The binder covers a largely helical surface of the Antitoxin SocA-like Panacea domain-containing protein from Bacillota, where aromatic side chains lie alongside acidic ones. All structures here are computed, and every statement about binding rests on a prediction for the interface, not on a measurement.

Target sequence: MKAIEVAKWFINELHPEPLKLQKLLYLAQGFSFAFYDRELFEDNIEAWVHGPVVPIVYHEYSSFKYNPISMNYELNDFSKDDQDVLNYVKDNYAKYDSKFLEEMTHNQEPWLMSRDGLDPDEKSDKTISKSAIASYFTSFINQPEEEAWD

The binder is a nanobody of 123 residues, which starts as: QVQLQESGGGLVQAGGSLRVSCAASGRTSSILATAWFRQAPGKEREFLAAMYFTGRTDYGDSVRGRFTISRDYAKNSVDLQLDGLRPEDTAVYYCAAARKQRYVDDPGRYEYWGQGTQVTVSS

Predicted starting complex, target first:
């Protein structure tokens, strides 16, 4: 589906600030790959200074700056599998503020590898590959606790 | 390597209840779906219920409203409460686990299986 439709779901449920919305979108895409072996949305995610961003959604809501996005939408139908992913992200990650989520994404391979060779404050619009996102999140949820000694 | 062990089967009168439990051991961090199936002699394996990693549940049509799947965090098990039991519920009840949450009603998607526990419902 389009990322803007996923964004509207998060906006209705949470009224997040714009930067937090971007992190929730990134996490939802990653967990959709991890749980269901498919992308949630077709739009690209880019490796911006402050973490993963979906540019088409960013430009829609950037005028809210650091304020909650106070919109309410009539939503399109979401499949049961897609709603499961969205609820999982809400239930487990929405409690964190945007600064915490930014730091979390800065420590994950998809963002780090897409920024390889850049200064920490260097602007970039490099696409984070869907395969990198899928690989990371699949490994993240399947991480064996005791595999380090093998 | 995940091992599944069912318990709680037995003989019960029609209209009665049982609770069957599925304990998982080994490298369980990769399990994303745990399900209950049953198989009566001469019949195909029937989907009963699934517990997703996310906490989502799904039920087979024949048992919806009578059976309840739950996670017991104290026992680290996935349990199936069997209520309103009928003689046609007599079967071996199997626990299964998979590393993906897709097509949870398809027994072919499950990589790990328990040995089964017999449930017998007398009239």
């Amino acid at each position: 589906m389009k990322a803007i439709e996923v964004a509207k779901w998060f906006i209705n449920e949470l009224h997040p600030e714009p930067l937090k919305l971007q992190k929730l979108l990134y996490l939802a895409q990653g967990f959709s790959f991890a749980f269901y072996d498919r992308e949630l949305f077709e739009d690209n995610i880019e490796a911006w200074v402050h973490g993963p961003v979906v540019p088409i959604v960013y430009h829609e809501y950037s005028s809210f700056k650091y304020n909650p996005i106070s919109m309410n939408y009539e939503l399109n139908d979401f499949s049961k599998d897609d709603q499961d992913v969205l609820n999982y992200v809400k239930d487990n990650y929405a409690k964190y503020d945007s600064k915490f989520l930014e730091e979390m994404t800065h420590n994950q391979e998809p963002w780090l590898m897409s920024r390889d060779g850049l200064d920490p404050d260097e602007k970039s619009d490099k696409t984070i590959s869907k395969s990198a996102i899928a690989s990371y999140f699949t490994s993240f949820i399947n991480q064996p606790e005791e595999e380090a000694w093998d | 390597q995940v091992q599944l062990q069912e318990s709680g089967g037995g003989l019960v009168q029609a209209g009665g209840s049982l609770r069957v439990s599925c304990a998982a051991s080994g490298r369980t961090s990769s399990i994303l779906a745990t399900a209950w199936f049953r198989q009566a002699p001469g019949k195909e394996r029937e989907f009963l219920a699934a517990m997703y990693f996310t906490g989502r549940t799904d039920y087979g049509d024949s048992v919806r409203g009578r059976f309840t799947i739950s996670r017991d965090y104290a026992k680290n098990s996935v349990d199936l409460q069997l209520d309103g039991l009928r003689p046609e519920d007599t079967a071996v009840y199997y626990c299964a686990a998979a590393r993906k949450q897709r097509y949870v009603d398809d027994p072919g998607r499950y990589e790990y299986w328990g040995q089964g526990t017999q449930v017998t419902v007398s009239s």

Residues are numbered sequentially along each chain, not by an antibody scheme. On the target, F35, Y36 and Y88 form the aromatic part of the site, joined by I141, N142 and the charged D37, K80, D81 and D84. In the binder's CDR1, R27 lies against target E147, S30 against N142, and L32 against F35 and I141. In CDR2, F53 and T54 meet target F35 and Y88, while R56 forms a salt bridge with D81. In CDR3, K100 pairs with target D37, and Q101 and R102 both contact Y36.

Each variant is made from, and compared with, the best design so far, called the parent sequence.

## Variant 1: S30T+F53Y

With S30T+F53Y, predicted binding is essentially unchanged. In CDR1, T30 only grazes target N142, against which serine rested. In CDR2, Y53 keeps the contacts of phenylalanine with target F35 and Y88, although the binder's pose shifts. The added hydroxyl seems to be tolerated in this setting, but neither replacement is carried forward.

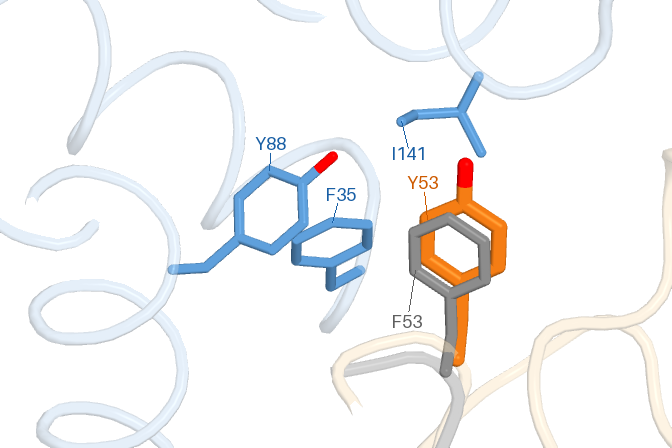
Binder replacement F53Y beside target F35, Y88 and I141, with the old side chain in gray, the new one in orange and target residues in blue. In every panel, a dashed line is a polar contact in that particular model; only those that persist from model to model count as bonds in the text.

## Variant 2: S30I+R102A

The replacements S30I+R102A improve the modelled interface. I30 lies against target N142 as serine did, but offers more nonpolar surface. In CDR3, the arginine that leaned on target Y36 gives way to an alanine that merely brushes F35 and Y36. The gain could come from better packing at position 30 or from shedding a long, flexible, charged side chain, and the two effects cannot be separated. Both replacements enter the parent sequence.

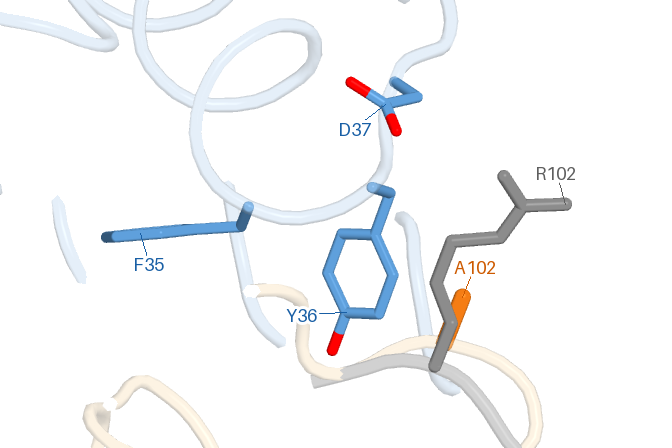
Binder replacement R102A with target F35, Y36 and D37.

## Variant 3: Q101M

Q101M is predicted to improve binding. This CDR3 glutamine formed hydrogen bonds with target Y36 and D84. Methionine gives these up, yet keeps both the backbone hydrogen bond to F35 and the packing against F35 and Y36. Elsewhere, binder R56 gains a salt bridge with target D84. A flexible, sulfur-containing side chain plausibly suits the aromatic rings better than an amide, and it may also leave D84 free to pair with the arginine. M101 is retained.

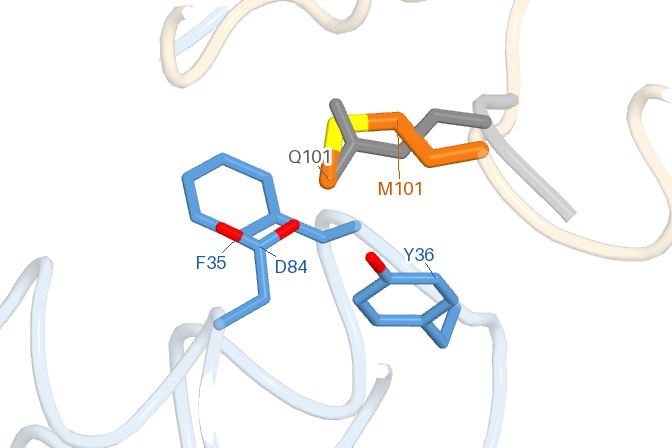
Binder position 101, as glutamine and methionine, beside target F35, Y36 and D84.

## Variant 4: Y52P+A102Y

Y52P+A102Y makes the nanobody far less likely to bind, by the model. In the parent sequence, Y52 of CDR2 and A102 of CDR3 now both rest on target Y36, whereas the variant cannot be placed reliably. Proline removes an aromatic ring and constrains the backbone, and tyrosine at 102 may crowd Y36. Either could be responsible, and both are discarded.

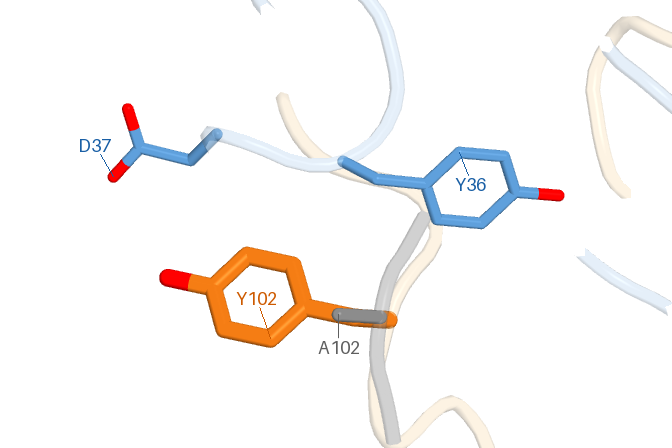
Binder replacement A102Y near target Y36 and D37.

## Variant 5: R56T

The modelled interface deteriorates sharply with R56T. The CDR2 arginine forms salt bridges with target D81 and D84, donates a hydrogen bond to Y36 and lies along K80. Threonine is short and neutral, so it presumably cannot replace these interactions, although no dependable complex is available to inspect. R56 stays.

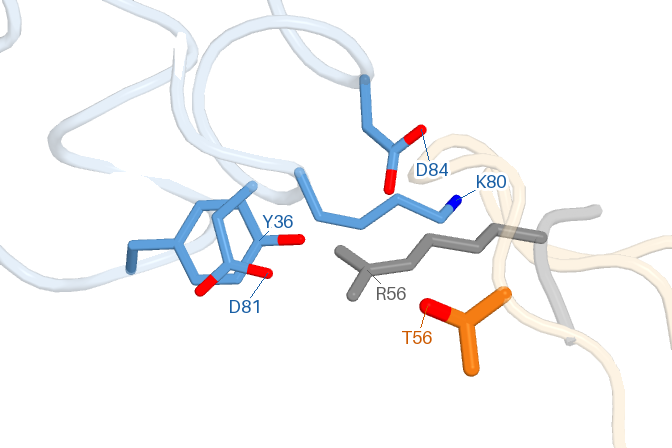
Binder replacement R56T among target Y36, K80, D81 and D84.

## Variant 6: L32I+F53L

Together, L32I+F53L are predicted to impair binding severely. Binder L32 ordinarily contacts target F35 and I141, and F53 contacts F35 and Y88; with the replacements, the model finds no convincing arrangement. Both new residues remain hydrophobic, which suggests that shape matters here: isoleucine branches closer to the backbone, and leucine lacks a flat ring. The loss cannot be assigned to either alone, and the parent sequence stands.

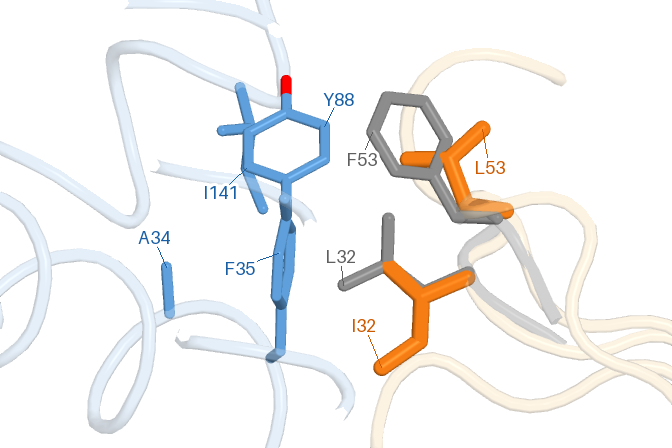
Binder replacements L32I+F53L, overlaid on the parent's pose, with target A34, F35, Y88 and I141.

## Variant 7: R56K

With R56K, the design is much less likely to bind, by the model. Lysine keeps the positive charge facing target D81 and D84, yet the binder's position becomes uncertain. Charge alone therefore appears insufficient. Arginine reaches farther, and its planar guanidinium group can donate hydrogen bonds in several directions, which may be necessary to engage both aspartates. The replacement is dropped.

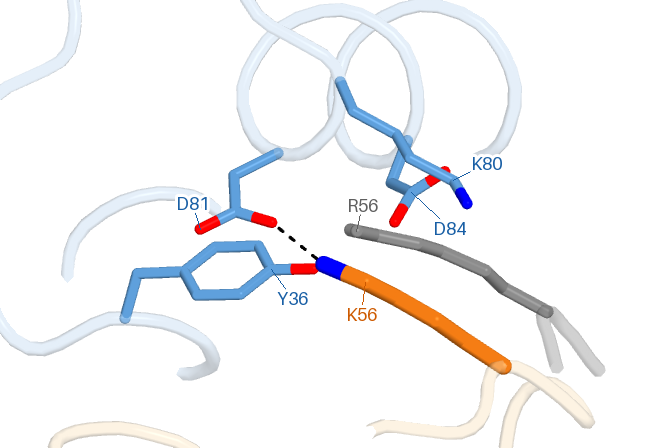
Arginine and lysine at binder position 56, with target Y36, K80, D81 and D84.

## Variant 8: T54V

The modelled interface improves with T54V. This CDR2 threonine touched target F35, D84 and Y88 and formed a hydrogen bond with D84. Valine, similar in shape but with a methyl group for the hydroxyl, keeps only the packing against F35 and D84. Binder L32 also loses contact with target I141, as does binder Y52 with target Y36. These losses do not explain the gain, though a nonpolar side chain may be easier to bury beside F35. V54 joins the parent sequence.

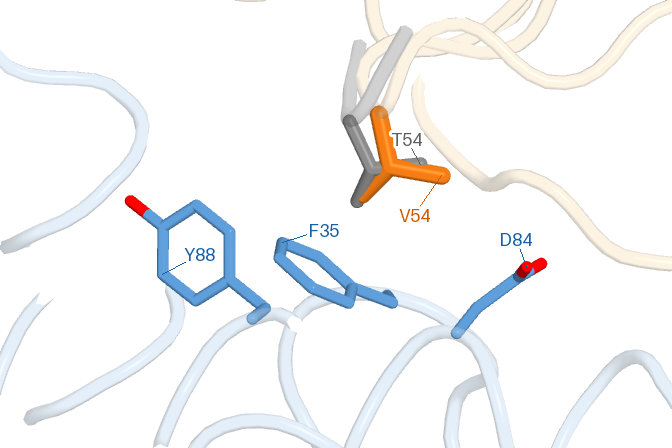
Binder replacement T54V beside target F35, D84 and Y88.

## Variant 9: L32D+R56Y

L32D+R56Y is predicted to impair binding greatly. No reliable pose emerges, so any explanation rests on the former contacts. Aspartate puts a negative charge where L32 met the ring of target F35, and tyrosine removes the positive charge that paired with target D81 and D84. Each is a plausible cause, and neither is kept.

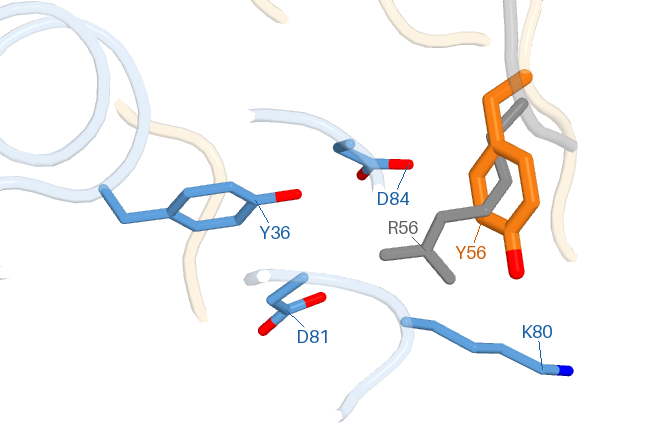
Binder replacement R56Y, overlaid on the parent's pose, with target Y36, K80, D81 and D84.

## Variant 10: L32W

L32W leaves the nanobody far less likely to bind, by the model. Leucine sits against target F35, while the tryptophan variant has no well-defined place on the target. As a single replacement, it shows that position 32 is sensitive in its own right, probably because the large indole does not fit where leucine does. L32 remains.

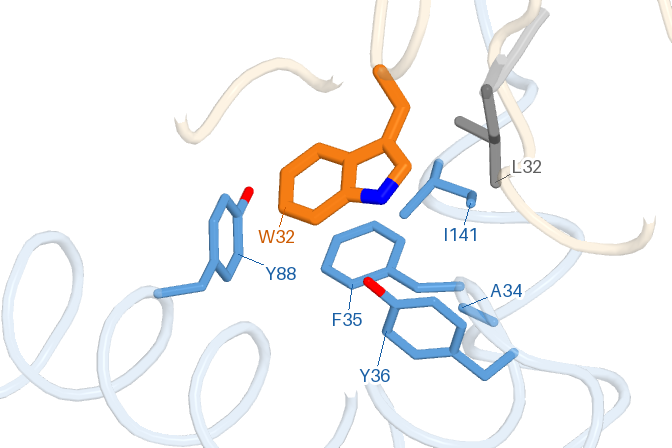
Binder replacement L32W with target A34, F35, Y36, Y88 and I141.

## Variant 11: L32F+F53Y

Under L32F+F53Y, the modelled interface deteriorates greatly. Binder L32 and F53 share target F35, with F53 now reaching I141 as well as Y88, but the variant's contacts cannot be read with confidence. Because F53Y is tolerated in variant 1, the added bulk at 32 is the likelier cause. That comparison involves a different background, however, so tyrosine may also contribute. The parent sequence is unchanged.

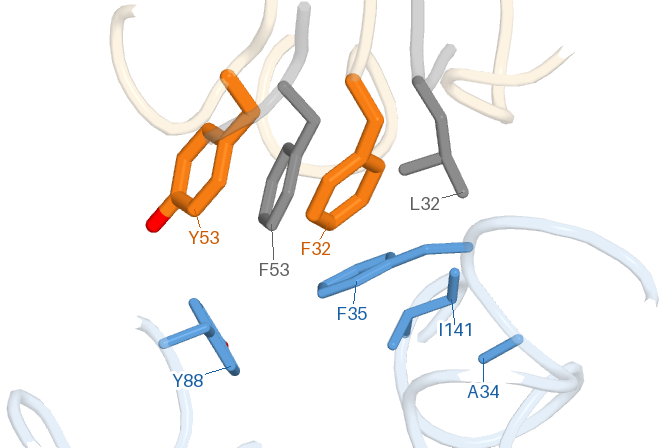
Binder replacements L32F+F53Y beside target A34, F35, Y88 and I141.

## Variant 12: I30L+M101S

The pair I30L+M101S is predicted to impair binding heavily. In the parent sequence, I30 contacts target N142, and M101 lies against F35, Y36 and D84. The variant yields no trustworthy complex. Serine could in principle keep the backbone hydrogen bond to F35, but it offers little of methionine's packing surface. This is a reasonable explanation, although an effect of I30L cannot be excluded. Both are set aside.

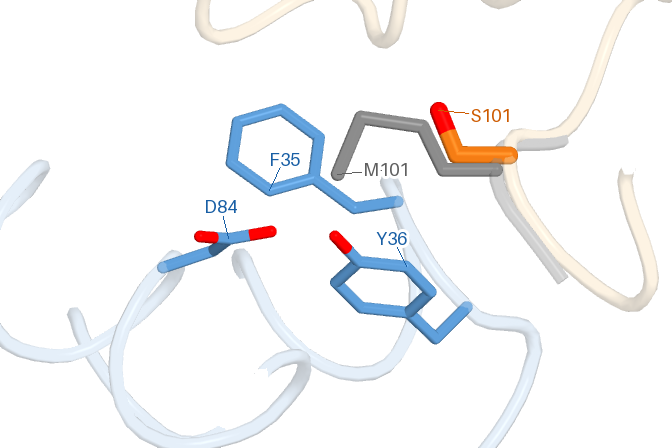
Binder replacement M101S with target F35, Y36 and D84.

## Variant 13: R56N+K100M

By the model, R56N+K100M is much less likely to bind. K100 in CDR3 forms a salt bridge with target D37 and hydrogen bonds with T138 and the backbone of F33 and A34. Methionine has similar length but no ammonium group, while asparagine at 56 cannot form salt bridges with target D81 and D84. The binder is no longer placed with any certainty. Since other replacements of R56 are damaging alone, the cost of K100M itself remains unknown. Neither is adopted.

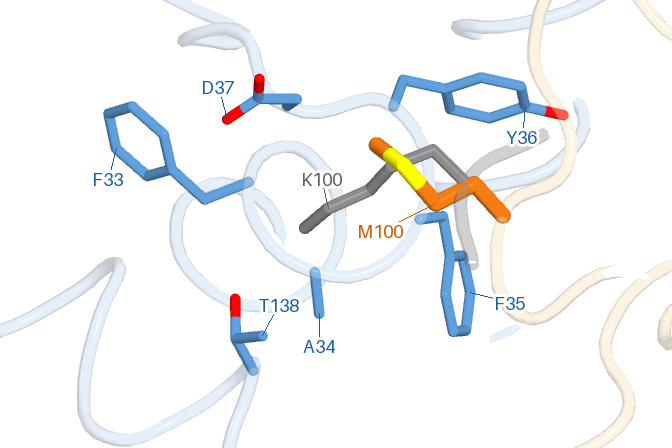
Binder replacement K100M among target F33, A34, F35, Y36, D37 and T138.

## Variant 14: S29D

S29D is predicted to impair binding. This CDR1 serine forms a hydrogen bond with the backbone of target N142 and rests against P144. Aspartate loses both interactions and only skims I141 and N142, while binder F53 loses contact with I141. A carboxylate cannot donate a hydrogen bond as a hydroxyl can, which may loosen this edge of the interface. S29 is kept.

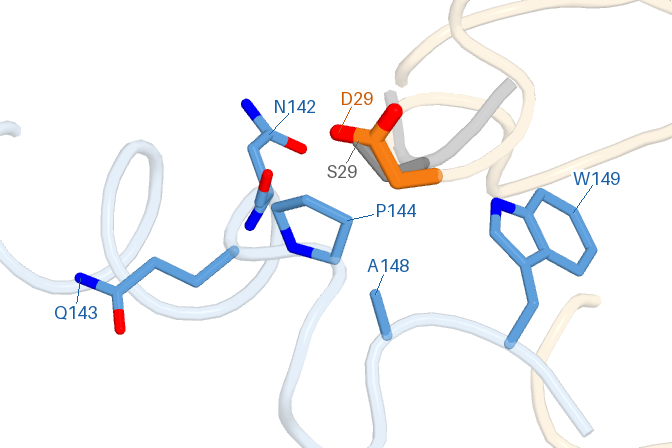
Binder replacement S29D near target N142, Q143, P144, A148 and W149.

## Variant 15: V54L

With V54L, the modelled interface deteriorates severely. Leucine keeps valine's contacts with target F35 and D84 and also reaches Y88. However, binder F53 loses its own contact with Y88, and binder S29 parts from target N142 and P144. The longer side chain appears to gain its contact at the expense of the neighbouring ring and of CDR1. V54 is retained.

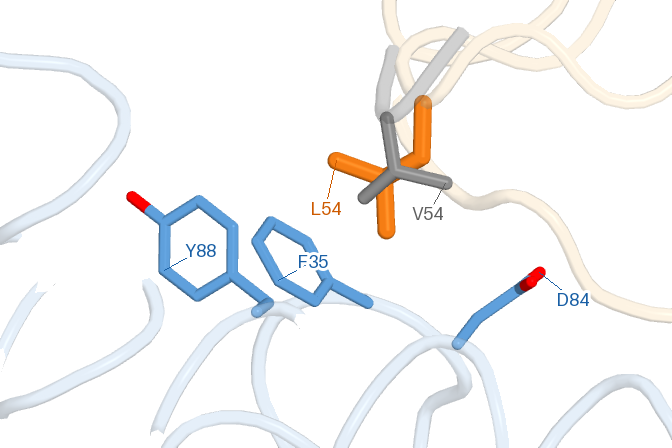
Valine and leucine at binder position 54, beside target F35, D84 and Y88.

## The resulting design

The best design overall is variant 8, which carries S30I+T54V+Q101M+R102A. Its interface is predicted with confidence, and by the model it is far more likely to bind than the starting nanobody.

Final sequence: QVQLQESGGGLVQAGGSLRVSCAASGRTSIILATAWFRQAPGKEREFLAAMYFVGRTDYGDSVRGRFTISRDYAKNSVDLQLDGLRPEDTAVYYCAAARKMAYVDDPGRYEYWGQGTQVTVSS

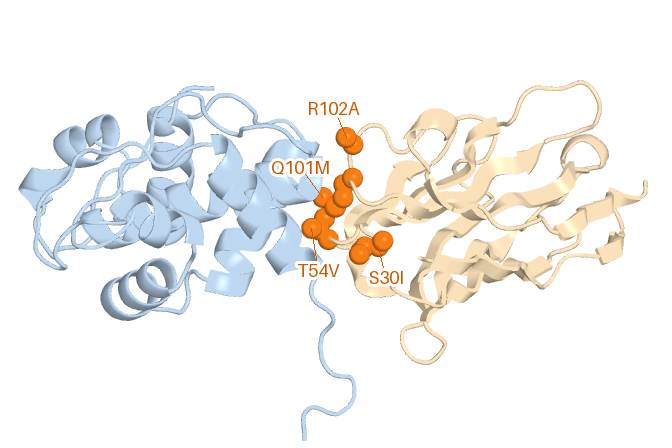
The whole final complex, with the target in pale blue, the binder in pale orange and the side chains that differ from the start as orange spheres.

The predictions favor a binder that surrounds target F35 with closely fitted nonpolar side chains: leucine at 32, an aromatic ring at 53, valine at 54 and methionine at 101, whose backbone also bonds to F35. At 54 and 101, these residues are preferred to the original polar ones even at the cost of side-chain hydrogen bonds. Isoleucine at 30 and alanine at 102 are favored as a pair.

Around this core, the predictions favor specific polar partners: arginine at 56 for target D81 and D84, and serine at 29 for the backbone of target N142. Lysine at 100 appears well matched to target D37, although it is never replaced alone. They argue against large aromatic residues at 32, extra length at 54, aspartate at 29 and every tested substitute for R56, including lysine.